Researcher: The target is a DNA-binding helix-turn-helix protein from Eubacteriales, possibly a single domain of it: MTPKTFGKQLLEIRTTLGLSQTEVAEAAEVSQSYVCQLEQDKFVPSITVVLRLAKALRVPVERLLPTEPELKKRRCAS

The starting binder is a nanobody: QVQLVESGGGLVQAEGSLRLSCLVSGDLDDYVFIGWYRQAPGKQREFVARIAANGRISYADSVRGRFTISKDNSKKTLYLQMGSLQPEDTAVYYCRLVLDESYWGQGTQVTVSS

How does it sit on the target?

Modeller: It has no reliably predicted position. All the structures and outcomes here are computed, with each model judged at its interface, and none is measured. Residues are numbered sequentially along each chain, without an antibody scheme.

Researcher: What do Arg50Ile and Ala53Thr do in the nanobody's CDR2?

Modeller: The variant ranks worse than the start. It removes a positive charge and adds two branched side chains, but neither design settles on the target, so no contact explains the difference.

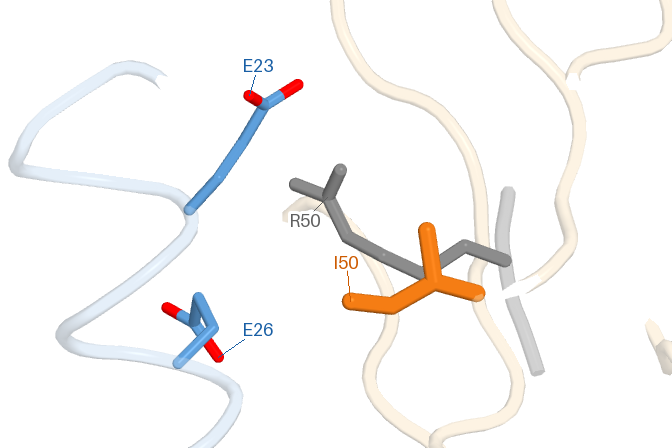
Arg50Ile near target Glu23 and Glu26, with the old side chain gray, the new one orange and target residues blue. Only one of the repeated predictions is pictured each time, with dashes for its possible hydrogen bonds; the description keeps to bonds found in a majority of the models.

Researcher: And Asp30Glu in CDR1 with Arg50Asn?

Modeller: That pair is predicted to impair binding. One mutation lengthens an acid and the other replaces a long cation with a short amide. The placement remains uncertain.

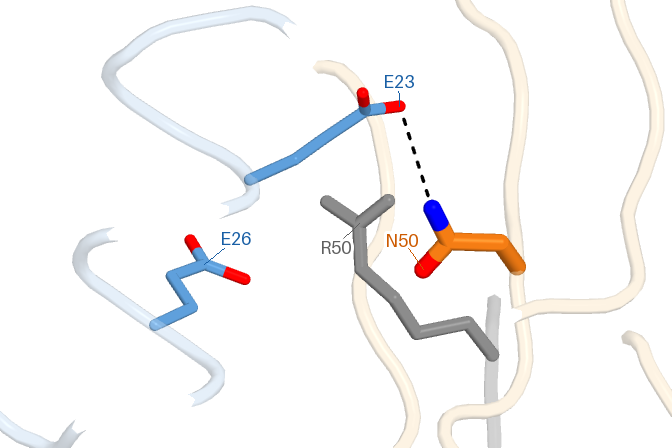
Arg50Asn with target Glu23 and Glu26.

Researcher: What about Arg50Leu and Arg56Tyr, both in CDR2?

Modeller: This is expected to be a weaker binder than the start. The loop gives up two positive charges for more hydrophobic groups, with no dependable docking to interpret.

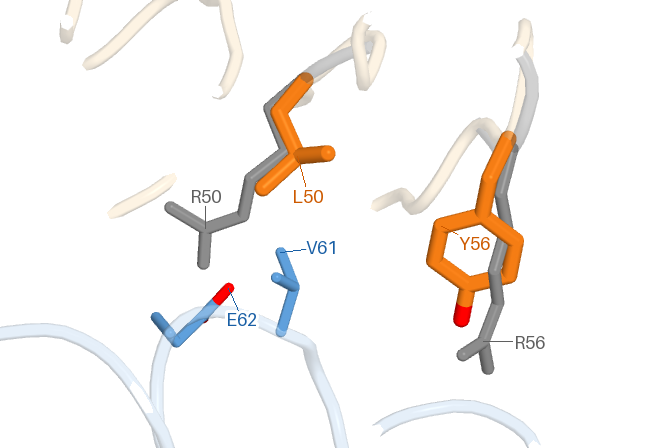
Arg50Leu and Arg56Tyr with target Val61 and Glu62, the old binder laid onto the new pose.

Researcher: And Arg56Tyr alone?

Modeller: It also ranks worse. Tyrosine is therefore disfavored here even with Arg50 intact, though the uncertain structures cannot say why.

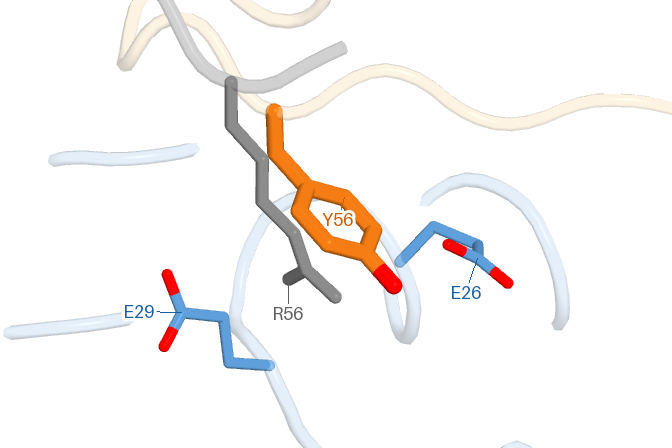
Arg56Tyr with target Glu26 and Glu29.

Researcher: In CDR3, how do Arg96Tyr and Leu99Val fare?

Modeller: They are predicted to be deleterious together. An aromatic ring replaces a charge and a hydrophobic side chain shrinks, but the nanobody still finds no definite site.

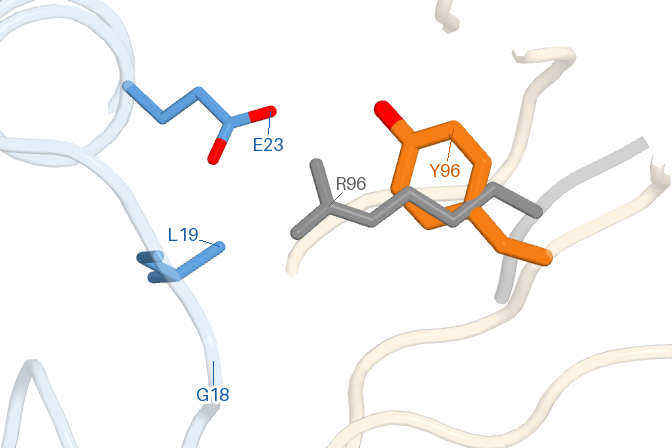
Arg96Tyr with target Gly18, Leu19 and Glu23.

Researcher: What about Val32Gln in CDR1 with Arg96Phe?

Modeller: The variant ranks worse, again without a trustworthy placement, and the start remains the working design. Every variant so far removes an arginine, which may mean that positive charge matters.

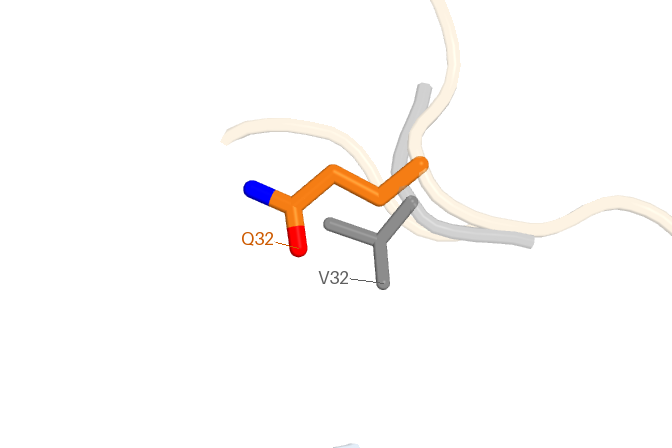
Val32Gln, with the old binder laid onto the new pose and no target residue close enough to draw.

Researcher: What happens with Asp100Arg and Glu101Gln in CDR3?

Modeller: The modelled interface improves greatly, and this becomes the working design. The nanobody now takes a definite position, with Arg100 and Gln101 just brushing target Thr16 and Leu17. Such light contact hardly explains the gain. Replacing two acids with a cation and an amide may ease the approach to a surface bearing target Glu23, Glu26 and Glu29, but neither mutation can be credited separately.

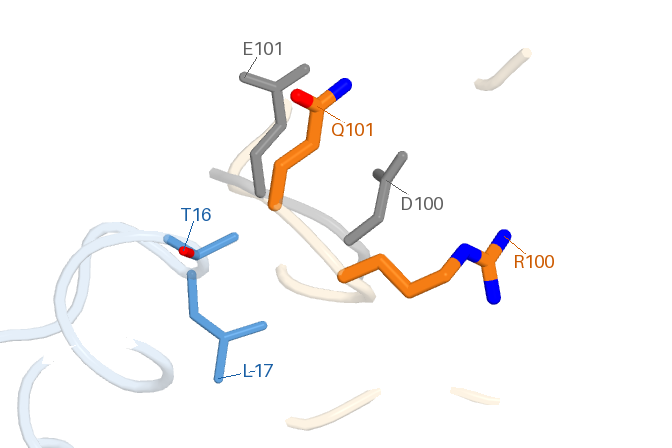
Asp100Arg and Glu101Gln with target Thr16 and Leu17.

Researcher: From there, what does Gln101Leu do?

Modeller: It is expected to be a much weaker binder. Gln101 only grazes target Thr16 and Leu17, yet with leucine the whole placement becomes uncertain. A neutral polar group may suit this edge of the interface better than a greasy one.

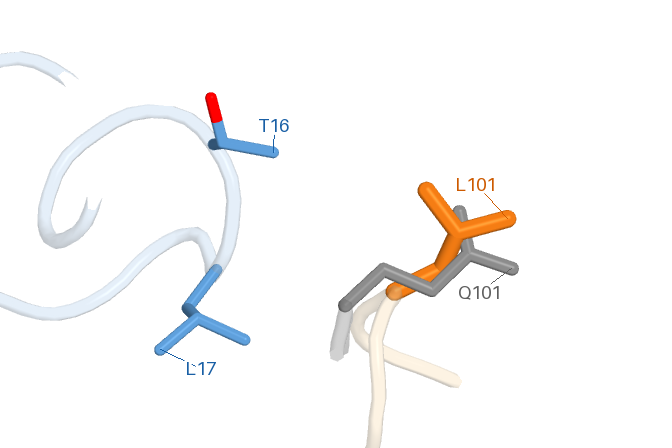
Gln101Leu with target Thr16 and Leu17.

Researcher: How does Arg56Tyr fare in this working design?

Modeller: It is predicted to impair binding. The nanobody's Arg56 lies against target Glu26 and Glu29, hydrogen bonding to the backbone of the first and forming a salt bridge with the second. Tyrosine keeps no consistent contact, plausibly because it lacks the charge and flexibility to engage these acids.

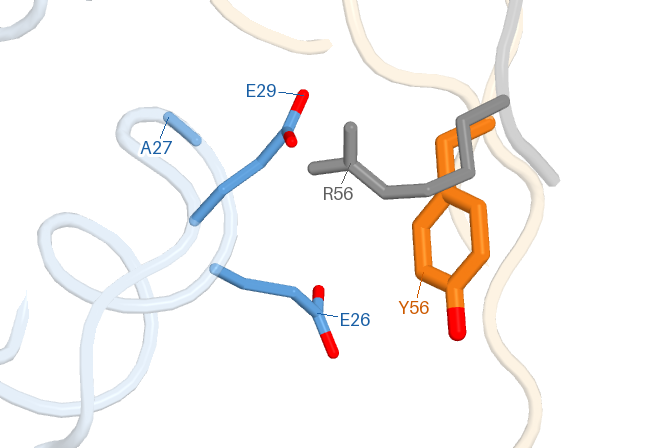
Arg56Tyr with target Glu26, Ala27 and Glu29.

Researcher: And Ala53Gly in CDR2?

Modeller: That ranks far better and joins Arg100 and Gln101 in the working design. Alanine and glycine both only skim target Arg58, so direct contact does not account for it. Glycine permits backbone angles that alanine disfavors, and may let the loop settle more comfortably.

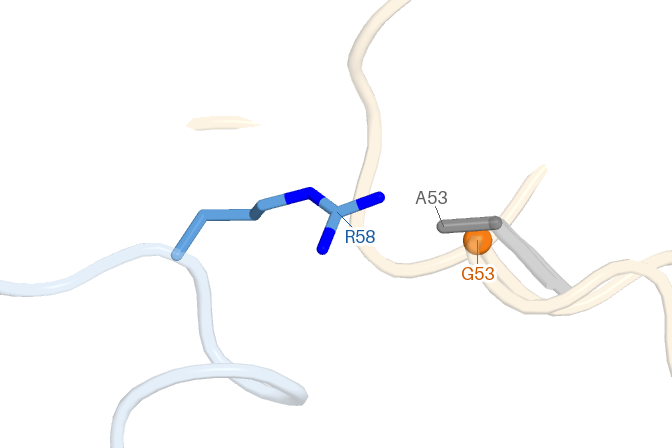
Ala53Gly with target Arg58.

Researcher: What about Ser58Lys in CDR2 with Ser102Thr in CDR3?

Modeller: The pair is predicted to be neutral, so the working design stays. The nanobody's Ser58 hydrogen bonds to target Glu26, whereas lysine simply rests against it. Thr102 keeps a hydrogen bond to the backbone of target Leu17 but loses the backbone-to-backbone bond that Ser102 also makes. The two changes appear tolerable together.

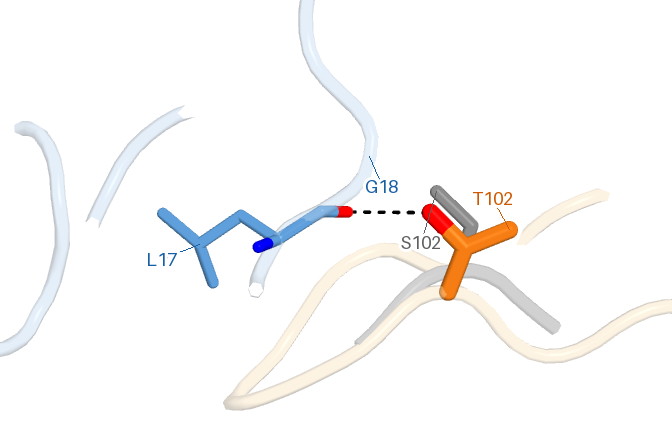
Ser102Thr with target Leu17 and Gly18.

Researcher: What do Ala52Tyr and Arg56Lys do to CDR2?

Modeller: The modelled interface deteriorates. Ala52 has no lasting contact, while tyrosine hydrogen bonds to target Glu26 and presses against it and Ala27. Position 56 trades a faint touch on target Glu29 for one on Glu26. Meanwhile the nanobody's Phe33 loses its packing against Glu26 and Ala27, so the new ring may be displacing a more useful one.

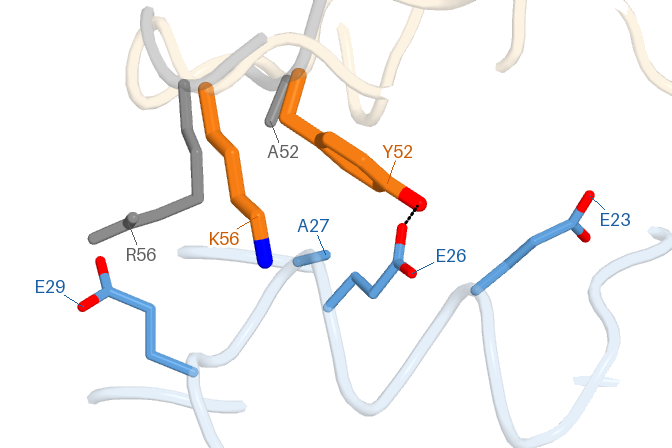
Ala52Tyr and Arg56Lys with target Glu23, Glu26, Ala27 and Glu29.

Researcher: And Val32Gln in CDR1 with Val98Phe in CDR3?

Modeller: A far weaker binder is expected. Val32 nestles against target Leu57 and Arg58, and Val98 against target Leu17 and Leu19. The variant has no reliable docking. A polar amide or a bulky ring could each disturb these compact, largely hydrophobic contacts.

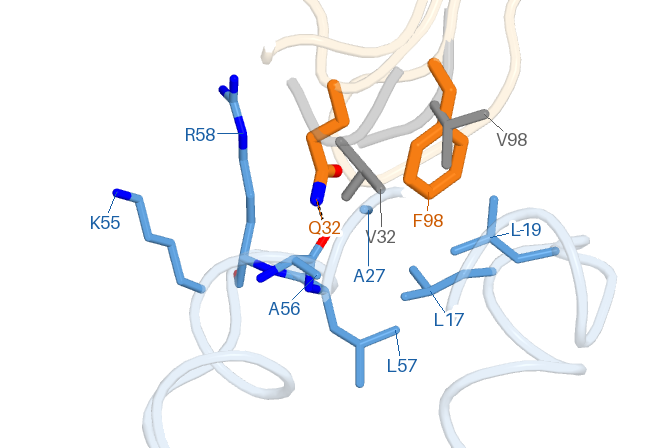
Val32Gln and Val98Phe with target residues including Leu17, Leu19, Leu57 and Arg58.

Researcher: What does Tyr31Ala do in CDR1?

Modeller: It is predicted to be strongly deleterious. Tyr31 hydrogen bonds through its backbone to target Arg58, which Ala31 scarcely reaches. The nanobody also loses the packing of Phe33 against target Glu26 and of Leu99 against target Arg58. Since alanine has the same backbone groups, the tyrosine ring probably helps hold the loop in shape.

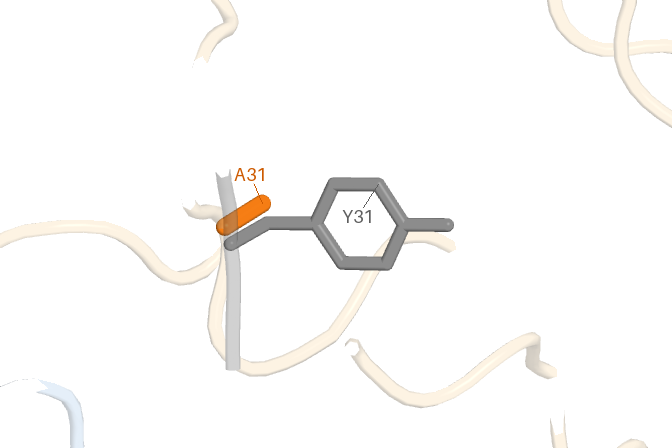
Tyr31Ala, with no target residue close enough to draw.

Researcher: How about Arg96Glu in CDR3?

Modeller: It ranks far worse. Arg96 forms a salt bridge with target Glu23 and a hydrogen bond to the backbone of target Gly18. With glutamate, the nanobody has no settled position. Reversing the charge would remove both interactions and set one acid against another.

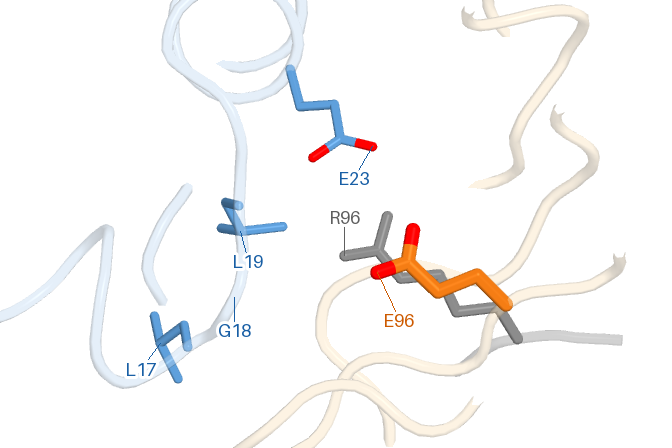
Arg96Glu with target Leu17, Gly18, Leu19 and Glu23.

Researcher: And Phe33Leu in CDR1 with Ser102Thr?

Modeller: Together they are predicted to impair binding. Phe33 spans target Leu19, Glu23, Glu26 and Ala27, while leucine reaches only Leu19 and Glu23. Thr102 again lacks the backbone-to-backbone bond with target Leu17. New contacts do not compensate: the nanobody's Val32 meets target Leu19, and its Asn54 hydrogen bonds to the backbone of target Glu26 and Ala27. Losing the broad ring is the likelier cause, since Thr102 is tolerated alongside Lys58, but it is not isolated.

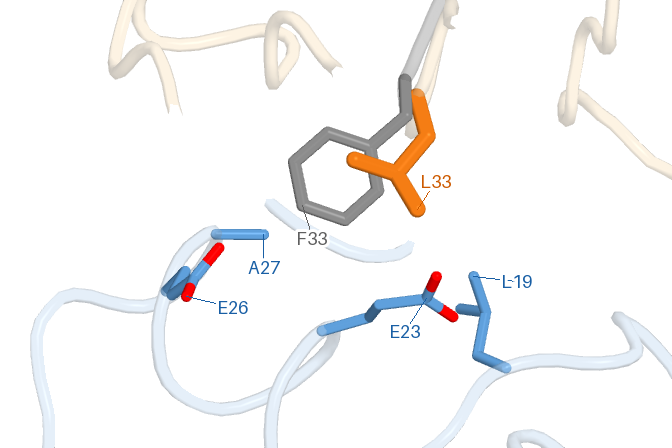
Phe33Leu with target Leu19, Glu23, Glu26 and Ala27.

Researcher: What about Ile34Met in CDR1 with Ser58Lys?

Modeller: The modelled interface deteriorates sharply. Lys58 replaces serine's hydrogen bond to target Glu26 with packing and a salt bridge, and neither residue at 34 holds any target contact. The contacts leave the drop unexplained. This position usually points into a nanobody's core, so methionine might disturb the support for CDR1.

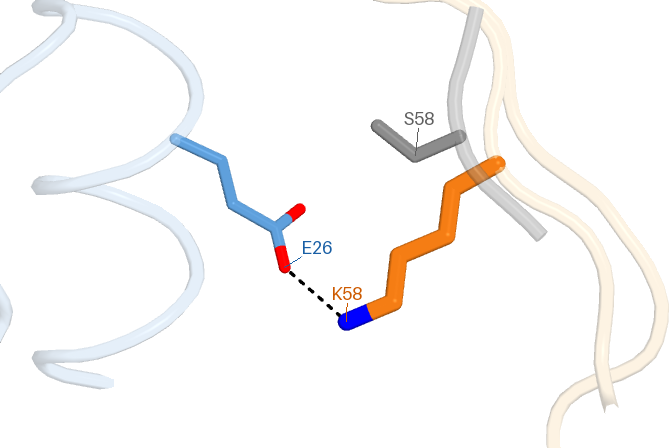
Ser58Lys with target Glu26.

Researcher: How do Val32Pro and Ser102Asp fare?

Modeller: They rank far worse. The placement becomes unreliable, leaving no assurance of Val32's packing against target Leu57 and Arg58 or Ser102's hydrogen bonds with target Leu17. Proline constrains the backbone, and aspartate restores negative charge to CDR3 while lacking serine's hydroxyl. Either could be responsible.

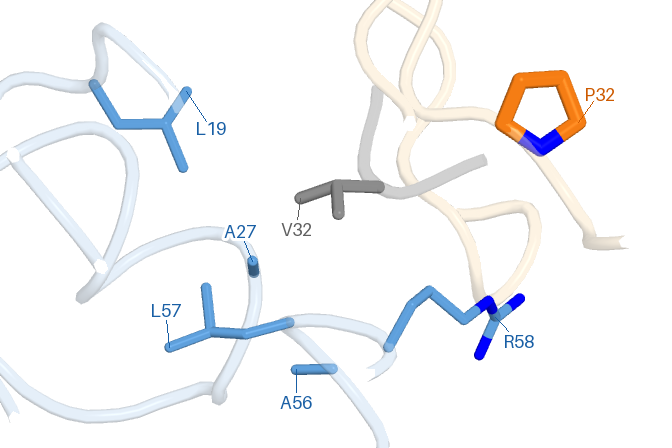
Val32Pro with target Leu19, Ala27, Ala56, Leu57 and Arg58, the variant laid onto the earlier design's pose.

Researcher: And Tyr31Asp in CDR1 with Arg50Val in CDR2?

Modeller: The pair is predicted to impair binding severely, and no convincing docking survives. In the working design, Tyr31's backbone bonds to target Arg58, while Arg50 lies along target Glu23 and forms salt bridges with it and Glu26. Valine cannot pair with those acids, and aspartate lacks the ring that seems to brace CDR1, so both may contribute.

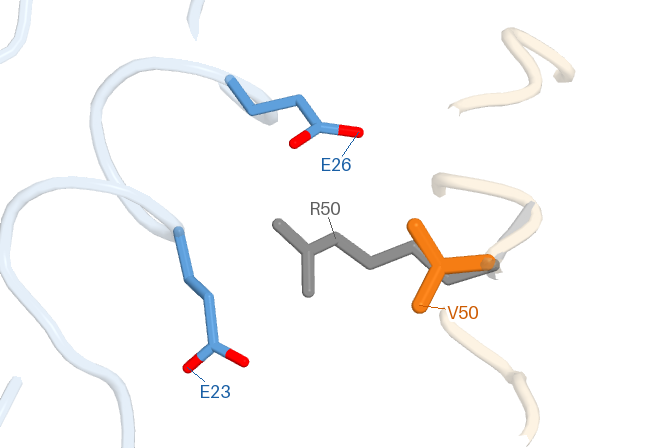
Arg50Val with target Glu23 and Glu26, the variant laid onto the earlier design's pose.

Researcher: Which design comes out best overall?

Modeller: The one carrying Ala53Gly, Asp100Arg and Glu101Gln. It ranks far better than the start, with moderate confidence in its predicted interface, though whether it really binds is unknown.

Its sequence is: QVQLVESGGGLVQAEGSLRLSCLVSGDLDDYVFIGWYRQAPGKQREFVARIAGNGRISYADSVRGRFTISKDNSKKTLYLQMGSLQPEDTAVYYCRLVLRQSYWGQGTQVTVSS

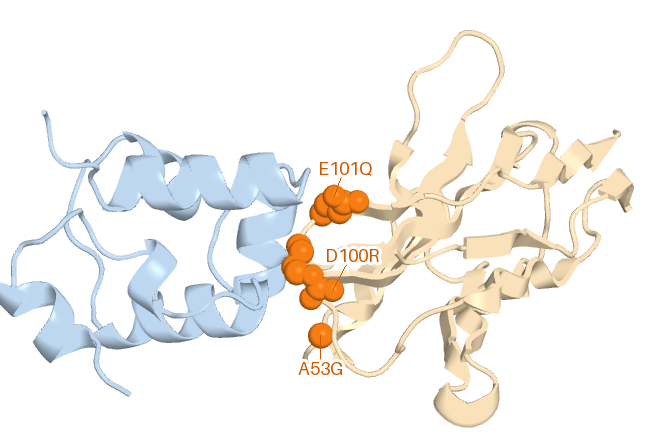
The whole final complex, with the target pale blue, the binder pale orange and side chains that differ from the start as orange spheres.

Researcher: What does this target want from a binder?

Modeller: The predictions favor positive and polar groups facing its helical acids, Glu23 and Glu26. The nanobody's Arg50 pairs with both and Arg96 with Glu23, backed by hydrogen bonds from framework Tyr37 to Glu23 and from Ser58 to Glu26. Its Asn54 bonds to Glu29 in the adjoining target loop.

They also favor fitted hydrophobic side chains: a broad ring at 33 across target Leu19 and the acidic helix, and compact valines at 32 and 98 against target Leu57, Leu17 and Leu19. Target Arg58 is held by the nanobody's Asp30 salt bridge, Tyr31 backbone and Leu99 side chain, while a small hydroxyl residue at 102 bonds to the backbone of target Leu17.

Residues with little direct contact matter too, with glycine preferred at 53, and arginine with glutamine over the acids at 100 and 101. The predictions argue against an acid at 96, leucine at 101, tyrosine at 56 and stripping the ring from 31. On the less certain evidence of paired mutations, they also discourage removing Arg50, shrinking Phe33, altering Ile34 or either valine, and crowding position 52.